# Shaping a nanobody against a DUF1330 protein

The starting design was a 126-residue nanobody set against a DUF1330 domain-containing protein from Sphingomonadaceae.

Target sequence: MSAHMIAMLYAEDFSWIGEYSANVPQIVRKYGGDYDFVSAGIIERPEGEMPIPTGIGTFIFPSREAIRDFLNSEEYRPYVELRNRHSKTEILIFDGRSD

Starting binder: QVQLQESGGGLVQAGGSLRLSCAASGRTFGLLSMGWYRQAPGKEREFVATIVLFVGTKYADSVKGRFTISRDNAKNTVYLQMNSLKPEDTAVYYCAASHSVRFGSGYIAESAMQYWGQGTQVTVSS

The predicted pose of the binder on its target:
Amino acid sequence: MSAHMIAMLYAEDFSWIGEYSANVPQIVRKYGGDYDFVSAGIIERPEGEMPIPTGIGTFIFPSREAIRDFLNSEEYRPYVELRNRHSKTEILIFDGRSD
Amino acid sequence: QVQLQESGGGLVQAGGSLRLSCAASGRTFGLLSMGWYRQAPGKEREFVATIVLFVGTKYADSVKGRFTISRDNAKNTVYLQMNSLKPEDTAVYYCAASHSVRFGSGYIAESAMQYWGQGTQVTVSS
């Protein structure tokens, strides 16, 4: 039923986040998504060797297809370019609970 | 660890304007979510405005249209521009911040804030 997206951000420059935050949430909601958590600054790695992200965002969408439509949308593309100039992002998609 | 310092409070006539600033110091974090709360004498502290990383801003109904929250991420500083001030806005204004926020309705409950400033007095005379 629902799908989750997790985004892990690796950035040392945060000058772009104001423009990103002013525009991207409404695009997320246009595709049926919403934010669940945002966490930054204090991220621990008790086990493993994955690089520690600067921030983690999680999102809920009605389906995996909705996430892919959002990620590939023309409306979002300028903001993908904006964040990629200033950071690296790792994105994973997985199923949520059946509702 | 984050330390918050408010400034810009003072005495102002009704209808006037003030701008409050809140600077994060100590270990600087570029991704804090931040907000303003206020407490009038004899009343409980109440939500004023938040600016939540990646999500945007939210305002208490009593200040919507008169107050504007903004931030300078490079300086880890948040501002509260207060216009058309009323005697009812008289309070100590507190800056607060958190590394983590839960969404649902687009606001941050006071109890979720991890760091607090010492407050700055705003007094609006009629």
């Amino acid at each position: 039923m629902s799908a989750h997206m997790i985004a892990m951000l690796y950035a040392e420059d945060f000058s772009w986040i104001g423009e990103y935050s002013a525009n991207v949430p409404q695009i997320v909601r246009k595709y049926g998504g919403d934010y669940d958590f945002v966490s930054a600054g204090i991220i621990e790695r008790p086990e493993g060797e994955m690089p520690i992200p600067t921030g983690i965002g999680t999102f809920i969408f009605p389906s995996r297809e909705a996430i892919r439509d959002f990620l590939n949308s023309e409306e979002y593309r300028p903001y993908v370019e904006l964040r990629n100039r200033h950071s690296k992002t790792e994105i994973l998609i997985f199923d949520g609970r059946s509702d | 660890q984050v330390q918050l310092q408010e400034s810009g409070g003072g005495l102002v006539q009704a209808g006037g304007s003030l701008r409050l600033s809140c600077a994060a110091s100590g270990r600087t974090f570029g991704l804090l979510s931040m907000g303003w709360y206020r407490q009038a004498p004899g009343k409980e502290r109440e939500f004023v405005a938040t600016i939540v990383l990646f999500v945007g801003t939210k305002y208490a109904d009593s200040v919507k249209g008169r107050f504007t929250i903004s931030r300078d991420n490079a300086k880890n500083t948040v501002y509260l521009q207060m216009n058309s001030l009323k005697p009812e806005d008289t309070a100590v204004y507190y800056c607060a911040a958190s590394h983590s926020v839960r969404f649902g309705s687009g606001y941050i409950a006071e109890s979720a804030m991890q760091y607090w400033g010492q407050g700055t007095q705003v007094t609006v005379s009629s």

Numbering runs sequentially along each chain, rather than by an antibody scheme. All structures and effects on binding were computed, not measured.

The binder's CDR3 lay along a target strand and the following loop, with binder F103, V101 and H99 forming backbone hydrogen bonds to target D36, V38 and A40, respectively. Binder R102 made a salt bridge with target D36. CDR2 reached the target helix around I17, while L31 in CDR1 rested against target F14, A40 and T54.

## Trial 1: G30->L

Binder G30, in CDR1, had no steady contact with the target. The predicted outcome of G30->L, relative to the starting design, was a gain in binding, and the variant became the current lead.

L30 packed against target F14. Binder L31 also reached target G41, while binder F54 left target Y20. Leucine probably helped by covering an aromatic surface that glycine could not reach.

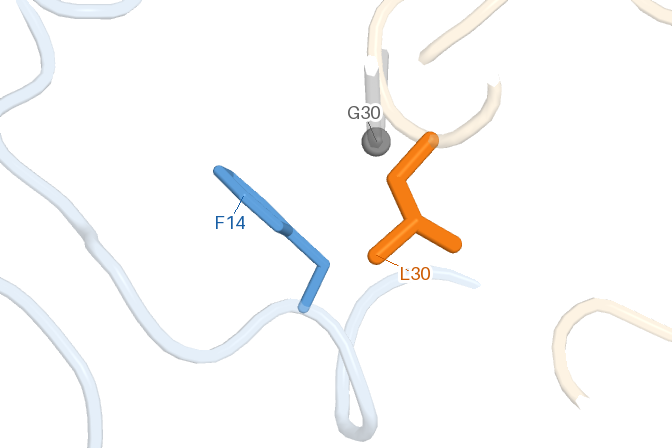
G30->L beside target F14, with the old residue in gray, the new side chain in orange and the target in blue. Dashes in these pictures mark polar contacts in a single prediction; a bond that most other predictions lack is treated as absent in the text.

## Trial 2: L31->W

The neighboring binder residue, L31, touched target F14, A40, G41 and T54. With tryptophan there, predicted binding went down, and the current lead was retained.

The variant could not be placed confidently on the target. The rigid indole may have been too bulky for the space that leucine occupied.

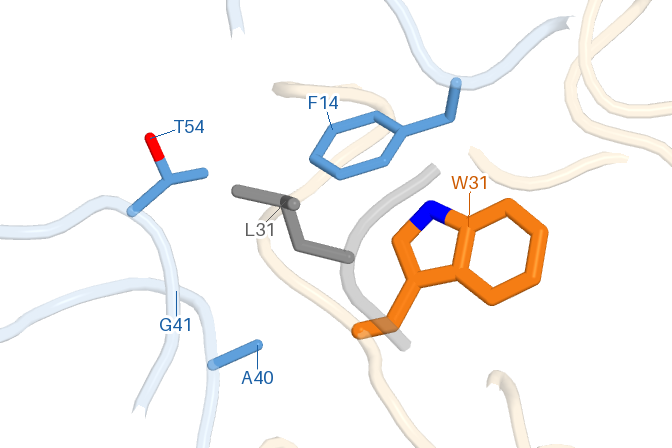
L31->W with target F14, A40, G41 and T54.

## Trial 3: H99->N

Binder H99, in CDR3, hydrogen-bonded to the backbone of target A40 through both its backbone and its side chain, and touched target I42. The model suggested that H99->N enhanced recognition of the target, and the replacement was carried forward.

N99 kept the backbone pairing and packed against target A40 and G41. The binder shifted: its F29 reached target G41, its L30 added target I17 and A40, and its L31 left target F14, A40 and G41. A compact polar side chain may have let this target loop fit more closely.

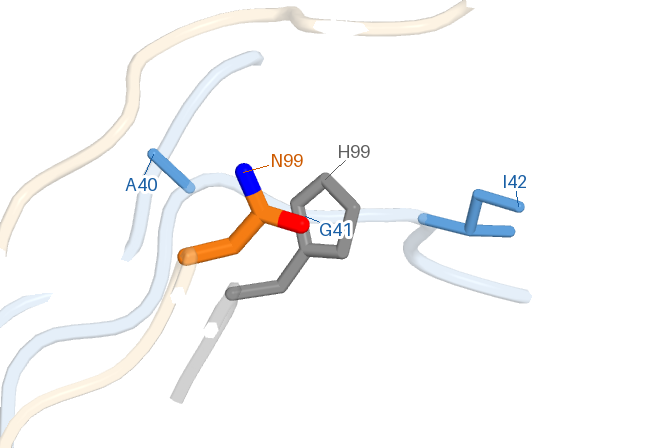
H99->N with target A40, G41 and I42.

## Trial 4: F103->Y

Binder F103, in CDR3, lay across target Y35 through V38 and paired with the backbone of D36. With F103->Y applied, binding was predicted to improve, and Y103 joined the current lead.

Tyrosine preserved the aromatic packing and the backbone bond. Its hydroxyl gained no evident partner, so the contacts did not explain the improvement.

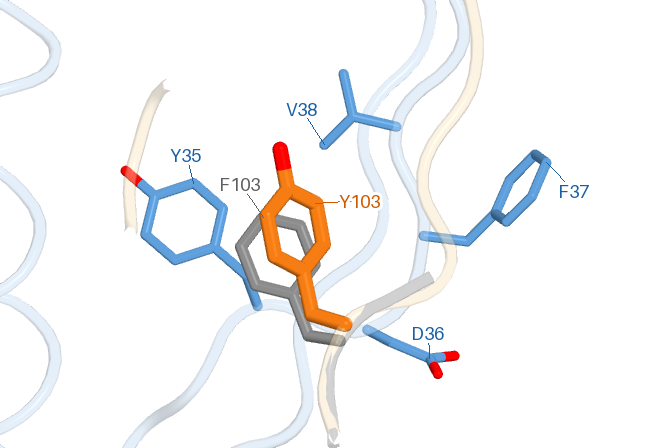
F103->Y with target Y35, D36, F37 and V38.

## Trial 5: N99->F

Binder N99 paired with the backbone of target A40 and nestled against A40 and G41. Swapped into the current lead, N99->F severely impaired modelled binding and was dropped.

No reliable arrangement of the complex emerged. A large nonpolar ring probably fitted poorly where the two backbones approached closely.

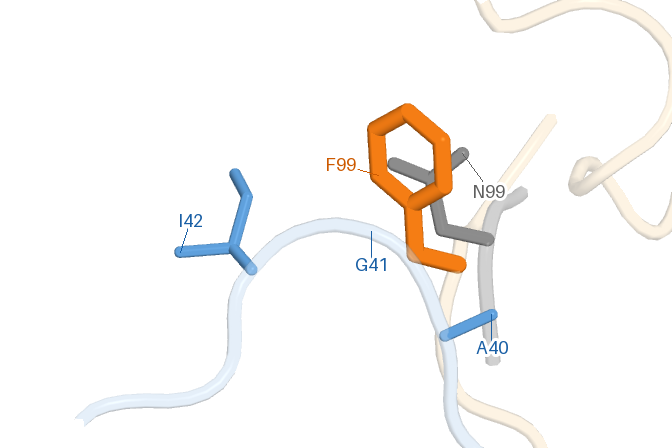
N99->F with target A40, G41 and I42.

## Trial 6: N99->L and Y103->F

Binder N99 sat against target A40 and G41, and binder Y103 covered target Y35 through V38. The computed outcome of N99->L together with Y103->F was a large loss against the current lead, and neither was kept.

Both positions retained their backbone bonds, and F103 packed as tyrosine had. L99 packed only on target G41, binder L32 gained target A40, and binder S100 lost a hydrogen bond to target S39. Undoing trial 4 probably cost something, and leucine may have disturbed the polar contact next door, but their shares could not be separated.

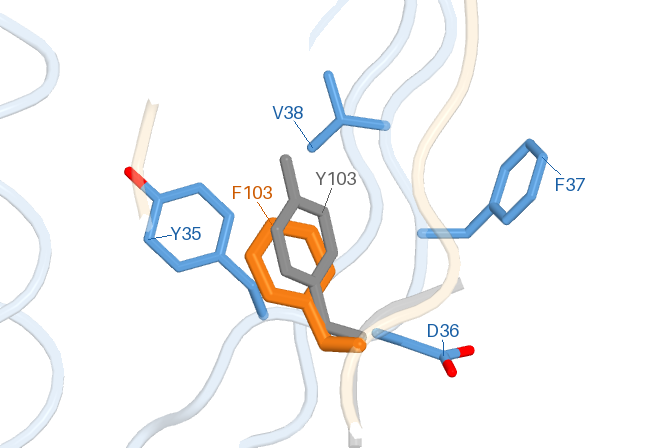
Y103->F with target Y35, D36, F37 and V38.

## Trial 7: F29->V

Binder F29, in CDR1, rested on target G41. With valine in its place, predicted binding fell sharply, so the current lead kept F29.

The variant's position on the target was uncertain. Glycine leaves the backbone exposed for a flat ring to cover, and the short, branched valine probably could not do the same.

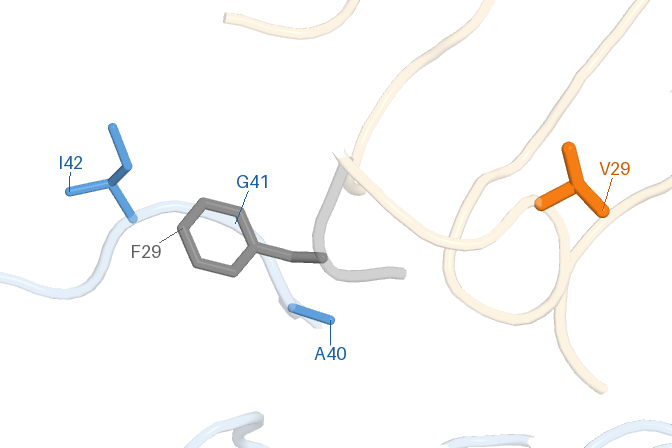
The F29->V variant laid onto the earlier design's pose, with target A40, G41 and I42.

## Trial 8: L32->M

Binder L32, in CDR1, touched V38 and S39 on the target strand. The model suggested that L32->M greatly hindered recognition, and the replacement was discarded.

There was no dependable pose to interpret. Methionine is also hydrophobic, but longer and more flexible, so leucine's branched shape may have mattered.

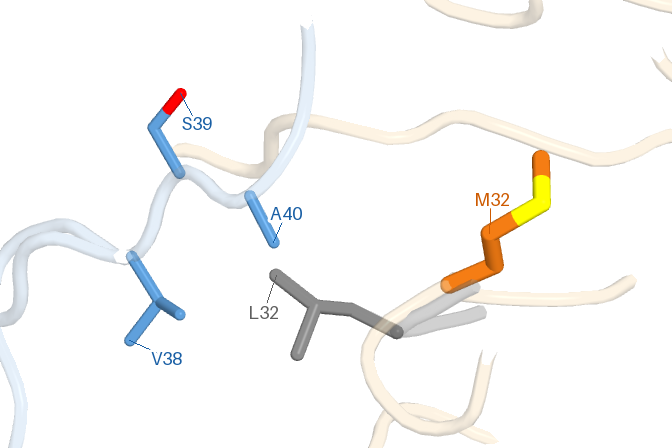
L32->M with target V38, S39 and A40.

## Trial 9: L32->F

The same binder leucine, against target V38 and S39, was next replaced by phenylalanine. With L32->F applied, expected binding was much reduced, and L32 stayed.

F32 still touched both residues, and binder F29 gained target F14. However, binder L30, L53 and F54 lost their contacts in the current lead with target F14, I17 and Y20, respectively. The ring may have pushed nearby residues out of place, again suggesting a need for leucine's shape.

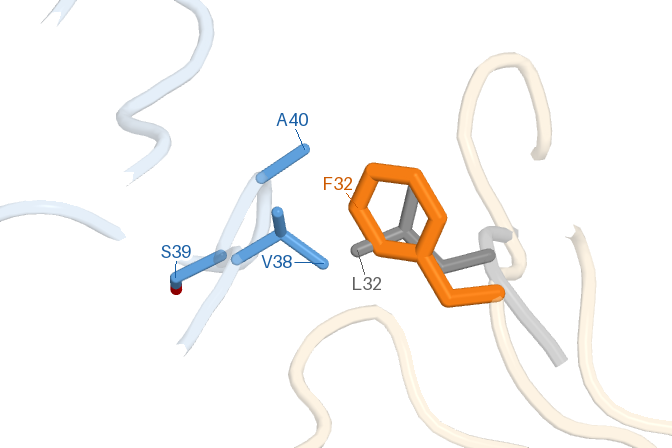
L32->F with target V38, S39 and A40.

## Trial 10: L53->V

Binder L53, in CDR2, packed against I17 and S21 on the target helix. Introduced into the current lead, L53->V strongly impaired predicted binding and was not retained.

V53 only grazed those residues. Binder framework residue N73 also lost target I17, and binder Y103 lost target F37. Valine, a carbon shorter, probably lacked the reach to brace the binder against the helix.

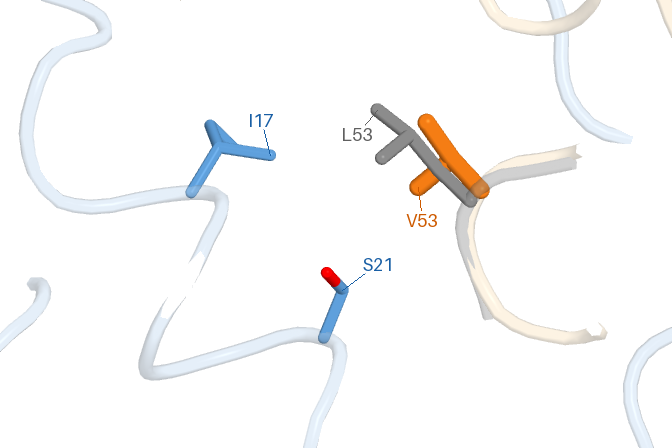
L53->V with target I17 and S21.

## Trial 11: L30->D

Binder L30 occupied the nonpolar patch formed by target F14, I17 and A40. For L30->D, the predicted outcome was a large loss of binding, leaving the current lead unchanged.

D30 touched only target F14, and the binder moved. Its L31 gained target F14 and A40 and its F54 gained target L9, while its L32 left target V38 and S39 and its L53 left target S21. Burying a carboxylate without a polar partner is costly, which may have driven the rearrangement.

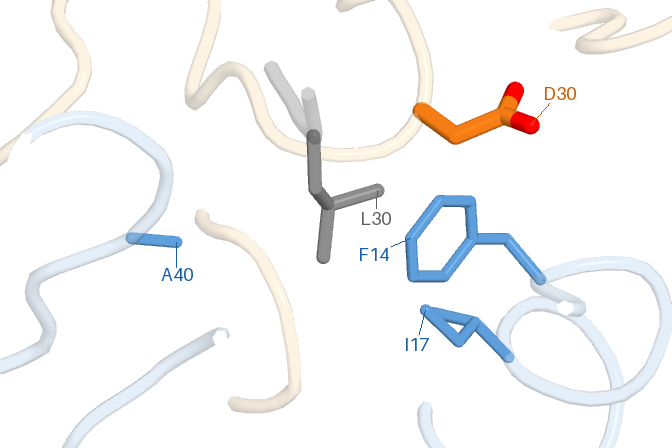
L30->D with target F14, I17 and A40.

## Trial 12: F54->M

Binder F54, in CDR2, by now lay among target Y20, S21, P25 and Y35. With F54->M, computed binding went down relative to the current lead, and phenylalanine was kept.

M54 lost target Y20 but held the others, and its backbone hydrogen-bonded to target R29. Binder L32 lost target S39, and binder Y103 lost target F37. A phenyl ring probably matched this tyrosine-lined site better than a flexible chain did.

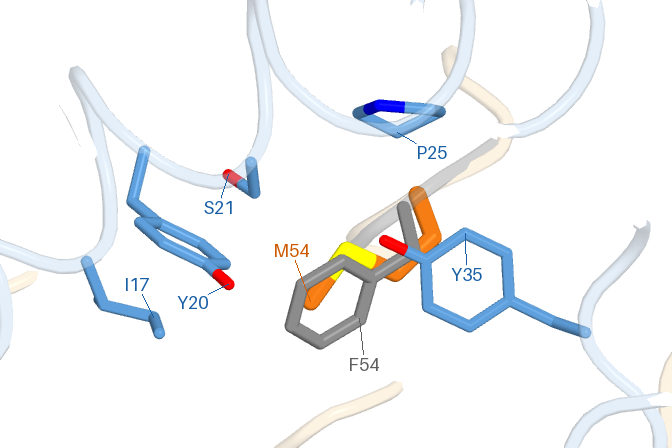
F54->M with target I17, Y20, S21, P25 and Y35.

## Trial 13: S100->L

Binder S100, in CDR3, touched target F37 and S39 and hydrogen-bonded to the latter. According to the model, S100->L hindered recognition, so serine remained.

L100 still touched target S39 but lost the hydrogen bond and the F37 contact, while binder L32 gained target A40. Added hydrophobic bulk apparently did not compensate for the missing hydroxyl.

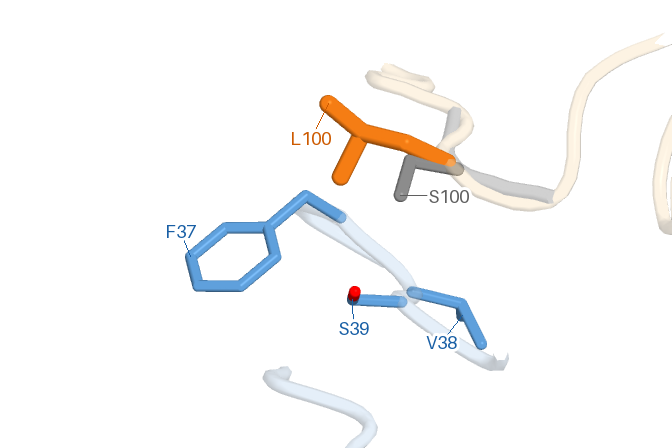
S100->L with target F37, V38 and S39.

## Trial 14: L30->G

Binder L30, in contact with target F14, I17 and A40, was returned to glycine. With L30->G applied, binding was predicted to be greatly reduced, and the current lead kept leucine.

The model found no convincing placement for the variant. Together with trials 1 and 11, this suggested that position 30 served as a hydrophobic anchor.

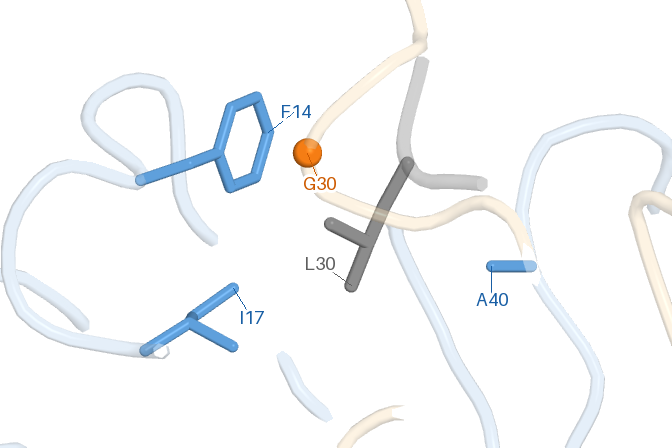
L30->G with target F14, I17 and A40.

## Trial 15: V52->I and M113->Y

Neither binder V52, in CDR2, nor binder M113, in CDR3, touched the target consistently. Swapped in together, V52->I and M113->Y boosted predicted binding, and both entered the current lead.

The new residues also lacked steady target contacts, leaving the gain unexplained. They may have supported the binding loops from within, but neither could be credited alone.

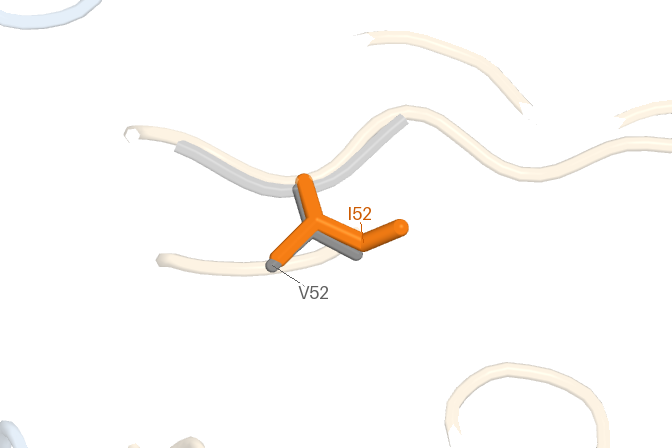
V52->I, with no target residue close enough to be drawn.

## Trial 16: F29->H and F54->W

Binder F29 now covered target G41 and I42, and binder F54 touched target Y20, S21, P25 and Y35. The modelled outcome of F29->H with F54->W was a large loss against the current lead, and both were dropped.

H29 touched target F14 instead of G41 and I42. W54 exchanged target Y20 for V38 and added hydrogen bonds to the backbone of target S21 and, through its own backbone, to target R29. Binder N73 lost target I17. As in trials 7 and 12, phenylalanine may have fitted each site better, although either replacement could have caused the loss.

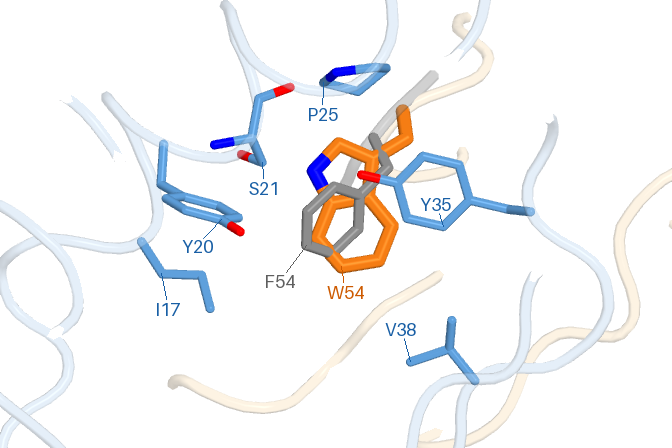
F54->W with target I17, Y20, S21, P25, Y35 and V38.

## The resulting design

The best design came from trial 15 and carried G30->L, V52->I, H99->N, F103->Y and M113->Y. Its predicted binding was far better than that of the starting design, and its interface was modelled with confidence.

Final binder: QVQLQESGGGLVQAGGSLRLSCAASGRTFLLLSMGWYRQAPGKEREFVATIILFVGTKYADSVKGRFTISRDNAKNTVYLQMNSLKPEDTAVYYCAASNSVRYGSGYIAESAYQYWGQGTQVTVSS

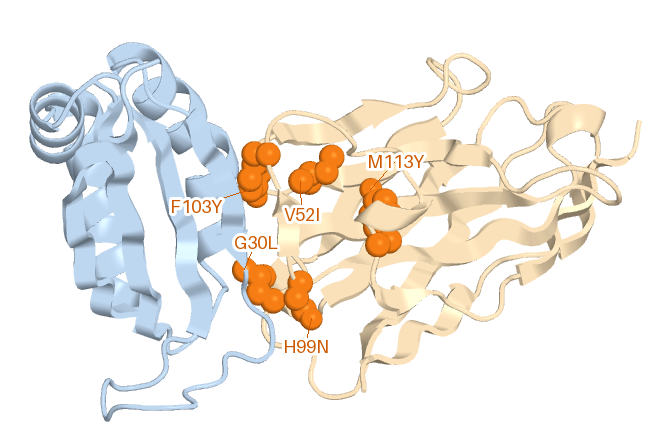
The whole final complex, with the target in pale blue, the binder in pale orange and side chains that differ from the start as orange spheres.

## What this target wants from a binder

The predictions favored a CDR3 whose backbone paired with target D36, V38 and A40 through binder positions 103, 101 and 99. Along that stretch, they preferred compact, polar asparagine at 99, serine at 100 to bond with target S39, and tyrosine at 103 across the strand.

Around it, they favored closely fitted hydrophobic side chains. Binder F29 covered target G41 and I42, binder L30 filled the patch at target F14, I17 and A40, and binder L32 met target V38 and S39. Binder L53 and F54 held the target's helical face, with F54 also reaching target Y35. Binder I52 and Y113 were favored as a pair, without steady contact.

The predictions argued against large aromatic rings at binder 31, 32 and 99, methionine at 32 or 54, and leucine at 100. They also disfavored shortening 29 or 53 to valine and placing aspartate or glycine at 30. Hydrophobicity alone was not enough, since side chains of similar chemistry but different shape often fared much worse in the model.